Engineer: The target is a DUF3427 domain-containing protein from Micrococcaceae, possibly just one domain of it.

Its sequence is: MVNGVVPFDPTNTTALLVTLEKSEKHFSPATMYKDYAISTDEFAWDSQSATTPESPTGQLFQHHEERGRRIVLFARQHRENALGPEPYMCLGTVKYISHEGSKPMHIRWSLDRPMPASMFQIAKIAS

The starting design is a 64-residue minibinder: MSKKELKELSKEAYDTFIAIADGEKDYEKLKRKLRRLIRKLEKVKKSNKTFKYYLIIFKYLLEQ

The two are predicted to dock like this:
Amino acid sequence: MVNGVVPFDPTNTTALLVTLEKSEKHFSPATMYKDYAISTDEFAWDSQSATTPESPTGQLFQHHEERGRRIVLFARQHRENALGPEPYMCLGTVKYISHEGSKPMHIRWSLDRPMPASMFQIAKIAS
Amino acid sequence: MSKKELKELSKEAYDTFIAIADGEKDYEKLKRKLRRLIRKLEKVKKSNKTFKYYLIIFKYLLEQ
């Protein structure tokens, strides 16, 4: 539901922040296939709704490797826990594979290191 | 460290992270704050997994 894109230019890094739990109120075909693990090393992710492939952000996603921009995926199951907002687990650096669409872009990312199996079970779409 | 102090640290870490996500542009202020938070989180990282995750995120953002 809430996607965060956190650029930190001093280290040429962008963090992608994903909350995996979908609200039952917002469960629909349109949200069912959003922000999920395709496999232990491939992740489907929607950009923010304003992002187009032609925008500076969209271009950065597509060309981050050649620009030396590090993209790091962080995921959490829930928005909050007993201590307040639930922290993210770092799933490591990712590389752009492809996209479809605009506003938002539906991007496929490859993970440089496979995610832990427990995270994959949380992030995959139930078969 | 007390339960109250741990909650306050967790809130401070989250608020800093959100400020970055909302596009805070004072990078020198952010860098100083991130270094301070990293020092605090290092001292208590064994307290729970939550602090280890913040530590990882902040170190990536500073490239440490």

Where does it sit?

Analyst: On a largely nonpolar site made of the target's strand residues Val6, Phe8, Leu17, Arg70, Val72, Phe74 and Cys90, with loops around Pro10 and Pro87. The binder touches it with three helices, chiefly helix 3. Nothing here is measured; every structure and every effect on binding is computed.

Engineer: Up, down or flat: how does L61M affect predicted binding?

Analyst: Down. The binder's Leu61, on helix 3, rests against target Phe8 and makes a backbone hydrogen bond to target Thr11. With methionine, the binder has no reliable placement. Both side chains are nonpolar, so leucine's branched shape may matter.

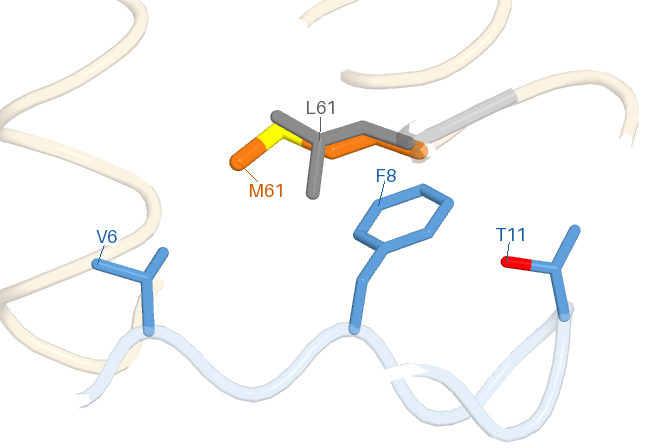
L61M beside target Val6, Phe8 and Thr11, with the old side chain gray, the new one orange and target residues blue. Only one of the repeated predictions is pictured each time, with dashes for its possible hydrogen bonds; the text goes by what most predictions agree on, which may be fewer bonds.

Engineer: Is Y53M/E63D something I'd regret ordering?

Analyst: No, predicted binding improves greatly, and it becomes the running best. On helix 3, Met53 keeps tyrosine's contacts with target Pro87 and Tyr88 but drops Met89. In the binder's tail, Asp63 keeps the Thr11 contact and the salt bridge to target Arg70, and now also lies against that arginine. The shorter acid may fit more snugly, though this variant can't separate the two edits.

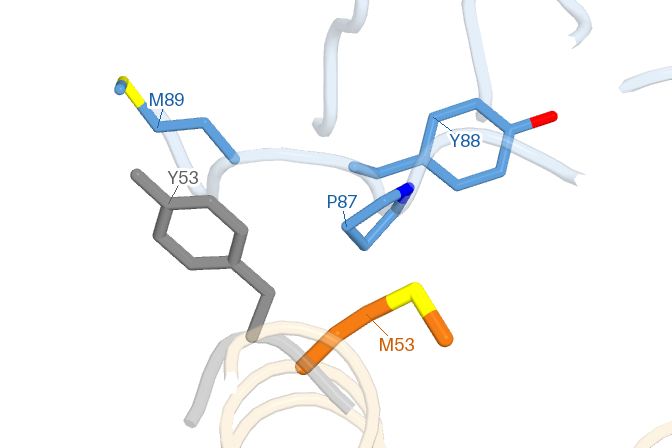
Y53M beside target Pro87, Tyr88 and Met89.

Engineer: Choose one label for Y27L: beneficial, detrimental or neutral.

Analyst: Strongly detrimental, by prediction. The binder's Tyr27, on helix 2, lies against target Phe8 and Pro10, and the leucine variant has no dependable pose. Aromatic rings pair well with phenylalanine and proline, and leucine may lack the flat face needed here.

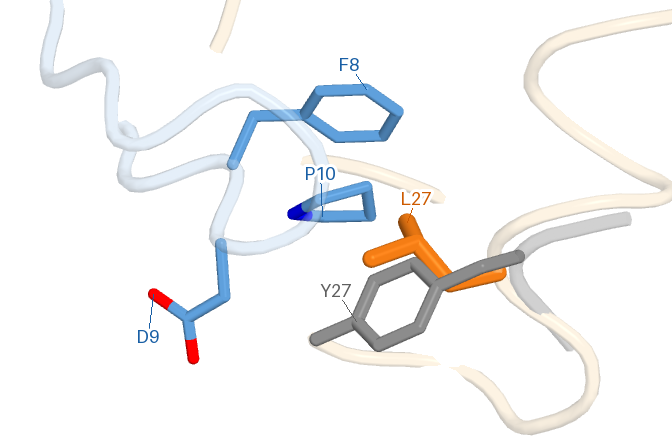
Y27L overlaid on the earlier design's pose, near target Phe8, Asp9 and Pro10.

Engineer: Is Y60A expected to bind worse than the running best?

Analyst: Yes, worse. Alanine keeps the backbone hydrogen bond from helix 3 to target Arg70 but gives up the ring's contacts with target Val72 and Cys90, which may explain the drop. Elsewhere, target Phe8 gains contact with binder Leu62 and loses it with binder Tyr27.

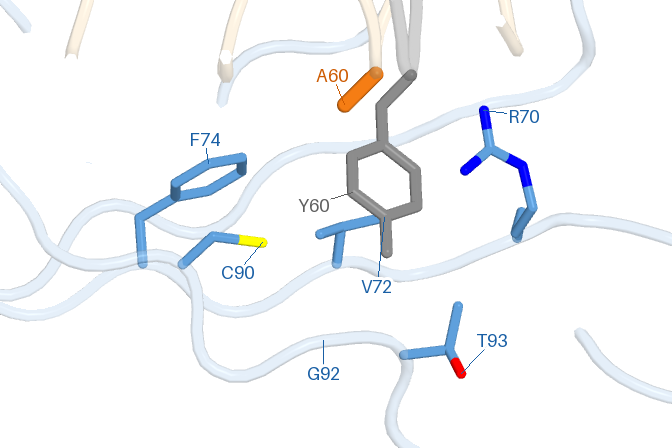
Y60A beside target Arg70, Val72, Phe74 and Cys90.

Engineer: Is predicted binding impaired by L34V/L61S?

Analyst: Yes, severely. Binder Leu34 on helix 2 and Leu61 on helix 3 both touch target Phe8, and the variant's placement is uncertain. Smaller side chains, one of them polar, probably leave that ring less covered, but either edit could be responsible.

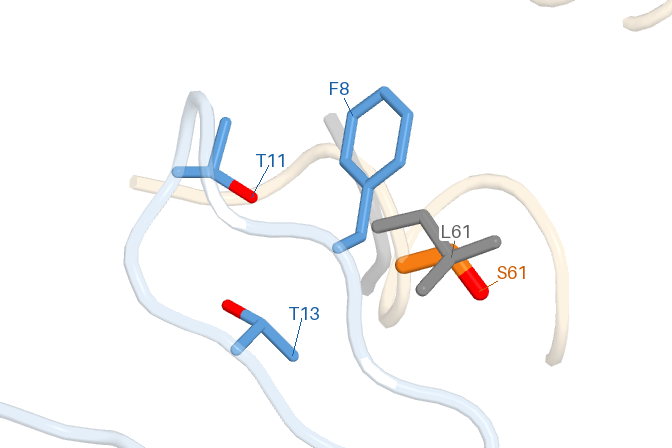
L61S overlaid on the earlier design's pose, near target Phe8, Thr11 and Thr13.

Engineer: Does Y27R/L62N send modelled binding up, down or neither?

Analyst: Far down. Arginine replaces the binder ring lying on target Phe8 and Pro10, while asparagine replaces a helix 3 leucine that only grazes target Phe8 and Thr11. No clear pose emerges. Losing the ring could be enough, given Y27L, but that isn't isolated here.

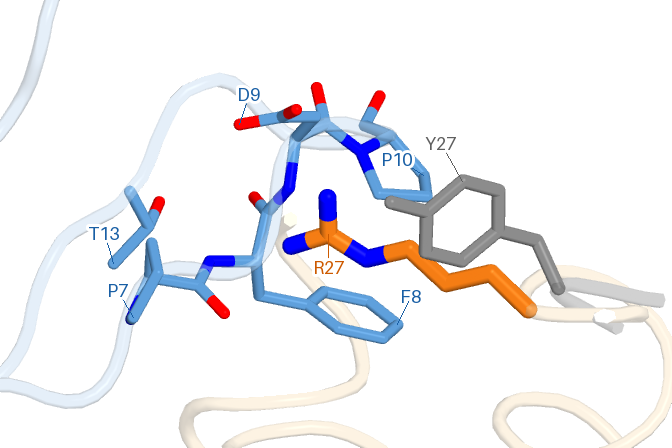
Y27R overlaid on the earlier design's pose, near target Phe8, Asp9 and Pro10.

Engineer: Would I regret ordering K49E/L62F?

Analyst: Probably; predicted binding gets much worse. On helix 3, Lys49 touches target Pro87 and Leu62 skims target Phe8 and Thr11. One edit reverses a charge and the other adds bulk, but without a trustworthy pose the contacts can't say which matters.

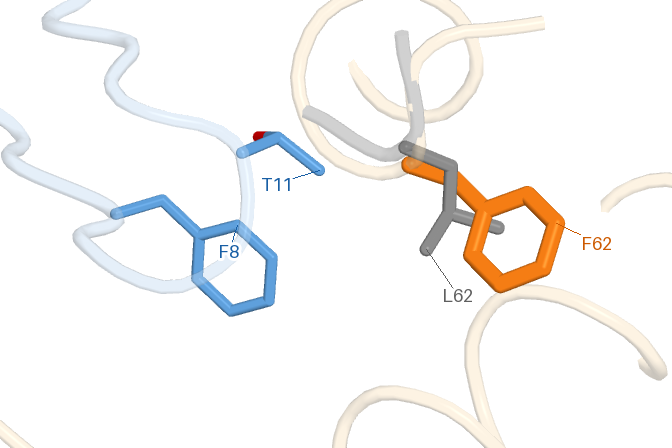
L62F beside target Phe8 and Thr11.

Engineer: Which label fits I57F: beneficial, detrimental or neutral?

Analyst: Highly beneficial in the prediction, so it joins Y53M/E63D in the running best. On helix 3, Ile57 touches target Phe74, whereas Phe57 reaches both Phe74 and Ala15. The larger ring plausibly fills nonpolar space over the strands.

Other contacts shift too. Binder Phe17 trades target Val6 for Tyr88, and binder Tyr27 gains target Asp9, while binder Ile20 and Ala21 lose target Phe8 and Val6, respectively.

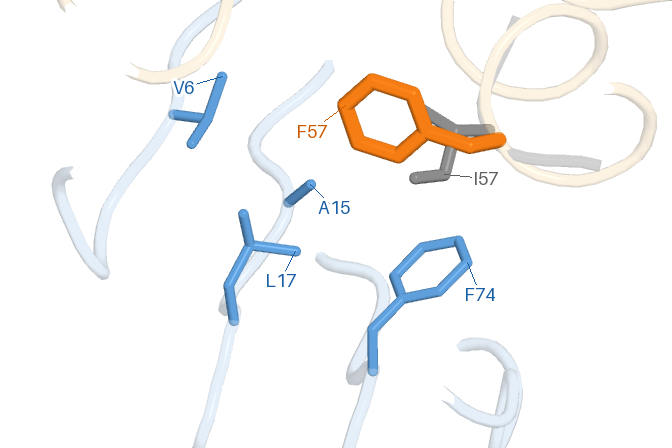
I57F beside target Val6, Ala15, Leu17 and Phe74.

Engineer: Is D63E predicted to bind worse than the running best?

Analyst: Yes, far worse. Binder Asp63 nestles against target Thr11 and Arg70 and forms a salt bridge with the arginine; glutamate merely brushes both. The charge is the same, so the extra methylene seems to misplace the acid. This reversal isolates the value of Asp63, at least with Phe57 present.

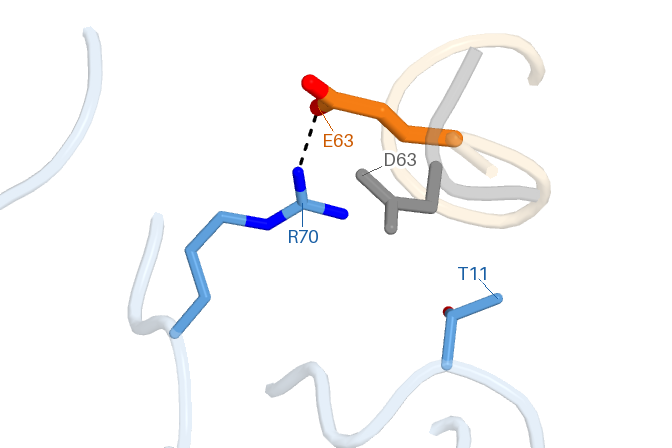
D63E beside target Thr11 and Arg70.

Engineer: Does A13S impair binding?

Analyst: No, predicted binding is preserved. Neither alanine nor serine at this helix 1 position keeps up any contact with the target, which fits the lack of effect. The edit isn't carried forward.

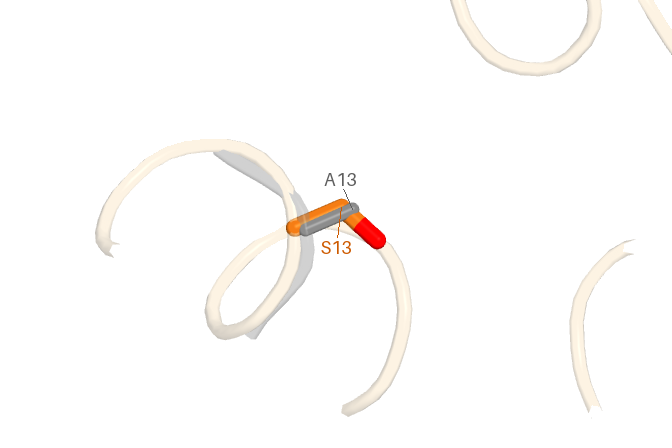
A13S, with no target residue close enough to be drawn.

Engineer: Up, down or flat for I56D?

Analyst: Flat, as computed, so the running best stands. On helix 3, Ile56 touches target Phe74 and Cys90, and aspartate retains only Cys90. Burying a charge is usually costly, so this tolerance suggests a partly exposed position.

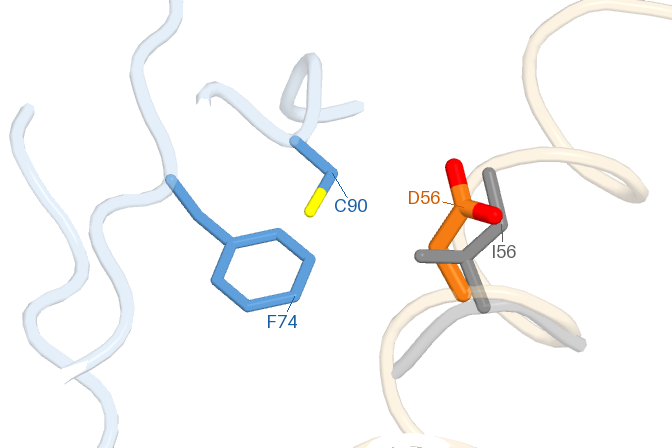
I56D beside target Phe74 and Cys90.

Engineer: Is Y14F an order I'd regret, binding-wise?

Analyst: Probably; binding is expected to get worse. Tyr14 on helix 1 makes only glancing contact with target Pro85, and phenylalanine makes no lasting contact at all. The hydroxyl appears useful, but so faint a contact doesn't explain why.

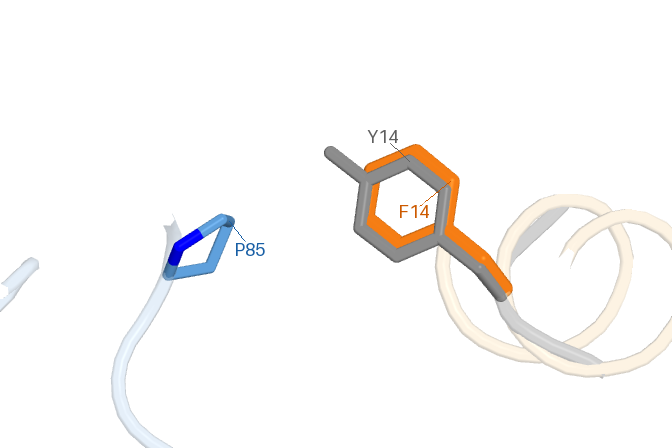
Y14F beside target Pro85.

Engineer: Is K49R/L61F beneficial, detrimental or neutral?

Analyst: Very detrimental to predicted binding. Binder Lys49 hardly reaches target Pro87 in the running best, while binder Leu61 engages target Phe8 and Thr11. The variant can't be placed with confidence. A need for leucine's shape would fit the methionine, serine and phenylalanine variants alike, although K49R may contribute.

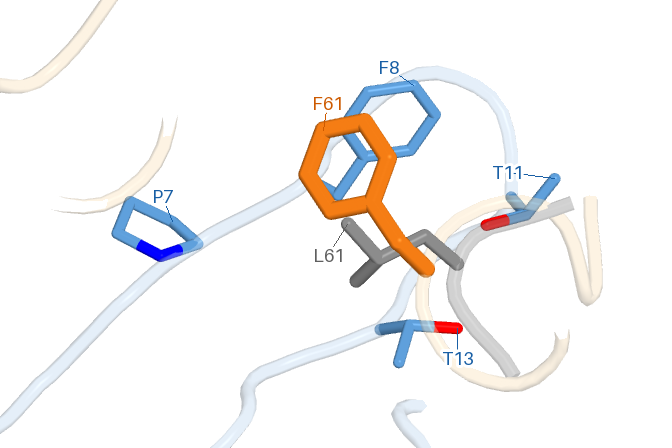
L61F overlaid on the earlier design's pose, near target Pro7, Phe8, Thr11 and Thr13.

Engineer: Is D15E/Y27N/Q64R worse at binding than the running best?

Analyst: Yes, it's predicted to be much worse, with no settled pose. Binder Asp15 on helix 1 and Gln64 at the tail have no consistent target contacts, whereas binder Tyr27 spans target Phe8, Asp9 and Pro10. That makes the small, polar Asn27 the likeliest cause, though an unproven one.

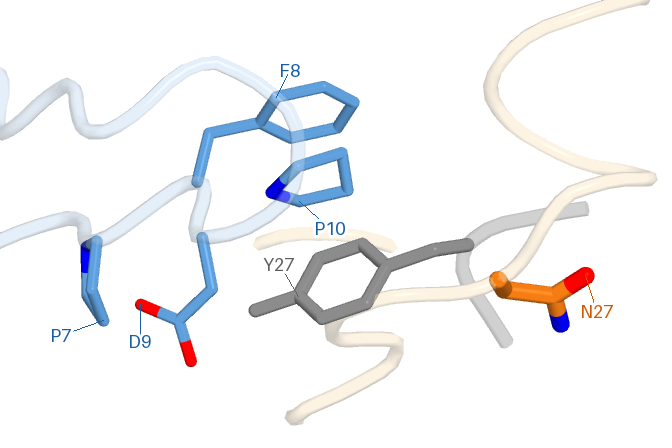
Y27N overlaid on the earlier design's pose, near target Pro7, Phe8, Asp9 and Pro10.

Engineer: Is modelled binding impaired by D22S/K25N/Y27Q?

Analyst: Yes, badly. Binder Asp22 on helix 1 touches target Met1 and hydrogen-bonds to its backbone, and Lys25 in the following loop skims target Pro7. Both change along with the Tyr27 ring, and the pose becomes unreliable. Glutamine probably can't replace that broad surface, but the effects are entangled.

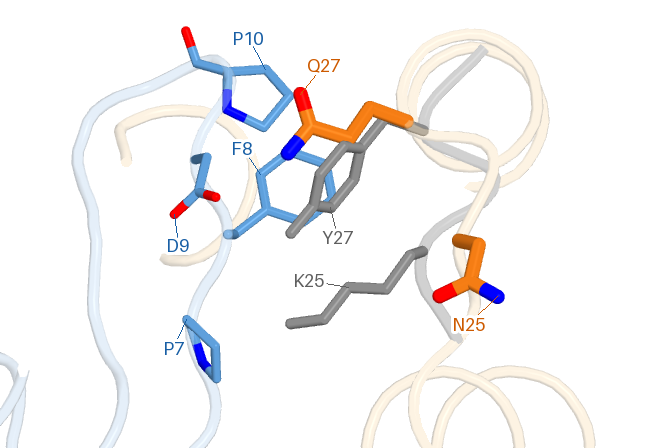
Y27Q and K25N overlaid on the earlier design's pose, near target Pro7, Phe8, Asp9 and Pro10.

Engineer: Up, down or flat: what does D22S/Y27D/T50N do to predicted binding?

Analyst: Sharply down, with no credible placement. Binder Thr50 on helix 3 only grazes target Pro87, while Asp22 and Tyr27 hold the target's N-terminal stretch. Aspartate at binder position 27 removes the ring and might also repel target Asp9, though no single edit can be blamed.

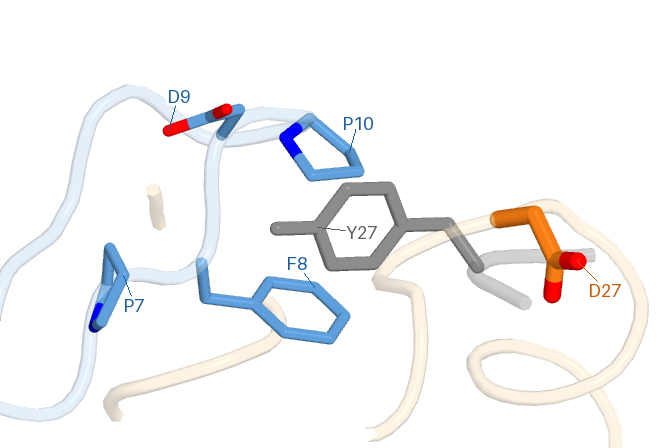
Y27D overlaid on the earlier design's pose, near target Pro7, Phe8, Asp9 and Pro10.

Engineer: Would I regret ordering A21K/K31I?

Analyst: Not really; predicted binding is about the same, and the running best stays. On helix 1, Ala21 makes backbone hydrogen bonds with target Asn3, whereas Lys21 leans on target Leu17 instead. On helix 2, Ile31 keeps lysine's contact with target Phe8 and adds Pro10. The edits may offset each other, or both matter little.

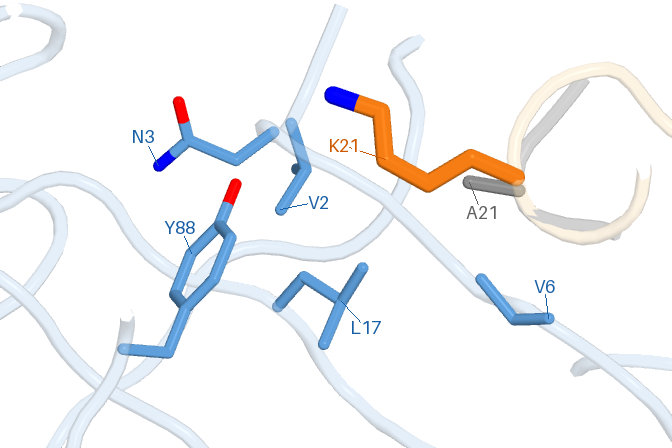
A21K beside target Val2, Asn3, Val6, Leu17 and Tyr88.

Engineer: Pick a label for A21K/T50K: beneficial, detrimental or neutral.

Analyst: Neutral, by prediction, and neither edit is kept. Binder Lys21 again exchanges the bonds to target Asn3 for contact with Leu17. Binder position 50 stays at the fringe of target Pro87 with either side chain, so both positions appear to have room for lysine.

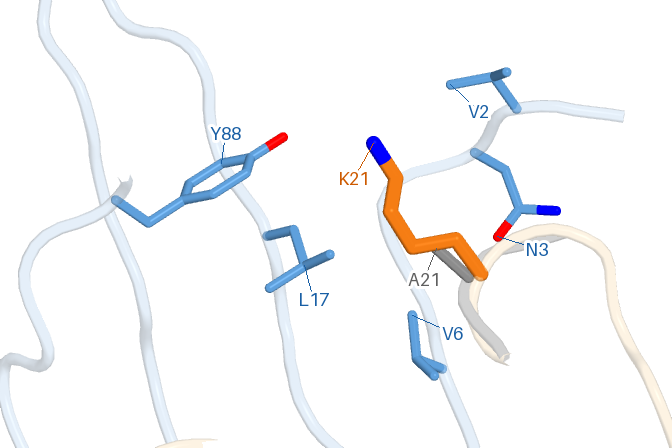
A21K among target Val2, Asn3, Val6, Leu17 and Tyr88.

Engineer: Is K31I/I56D/Y60A expected to bind worse than the running best?

Analyst: No, it's predicted to be better, and all three edits are carried forward. Binder Ile31 adds target Pro10 to its Phe8 contact, and binder Asp56 keeps target Cys90 while releasing Phe74. Binder Ala60 loses target Val72 and Cys90, retains the backbone bond to Arg70 and now touches Phe74.

Yet Y60A alone is unfavorable in the design with Ile57, I56D alone is flat, and K31I is flat alongside A21K. Perhaps alanine lets helix 3 settle differently once its neighbors are Phe57 and Asp56. The gain can only be credited to the combination.

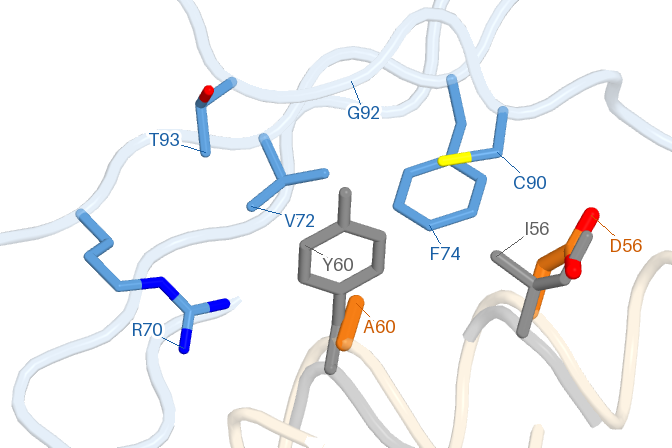
Y60A and I56D beside target Arg70, Val72, Phe74 and Cys90.

Engineer: Which design is best overall?

Analyst: That one, carrying K31I/Y53M/I56D/I57F/Y60A/E63D. It is predicted to bind far better than the start, and its interface is modelled with confidence.

Its sequence is: MSKKELKELSKEAYDTFIAIADGEKDYEKLIRKLRRLIRKLEKVKKSNKTFKMYLDFFKALLDQ

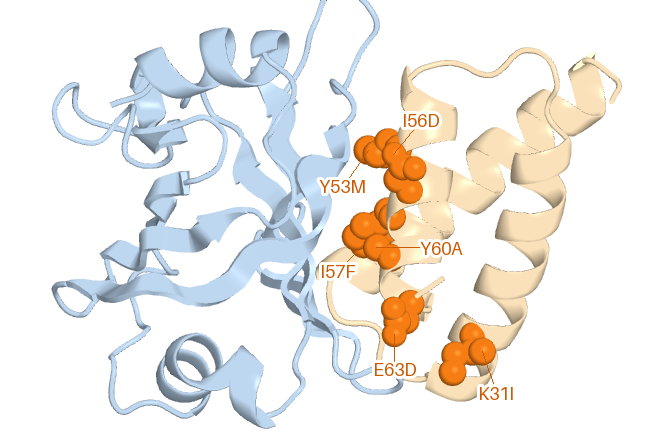
The whole final complex, with the target pale blue, the binder pale orange and the side chains that differ from the start as orange spheres.

Engineer: So what does this target want from a binder?

Analyst: The predictions favor nonpolar cover around target Phe8, supplied by binder Tyr27, Leu30, Ile31, Leu34, Leu61 and Leu62. They favor an aromatic ring at binder position 57, over target Ala15, Leu17 and Phe74, and a short acid at binder position 63, against target Arg70. Binder Phe17 and Met53 extend the nonpolar surface to target Tyr88. There is more freedom at binder positions 13, 21, 50 and 56, while alanine at 60 depends on its context.

They disfavor replacing binder Tyr27 or Leu61, since every such variant fares worse, even with a nonpolar substitute. They also argue against lengthening binder Asp63 to glutamate or removing the hydroxyl of binder Tyr14. Edits at binder positions 22, 34, 49 and 62 call for caution, though they appear only in unfavorable combinations and their separate effects are unknown.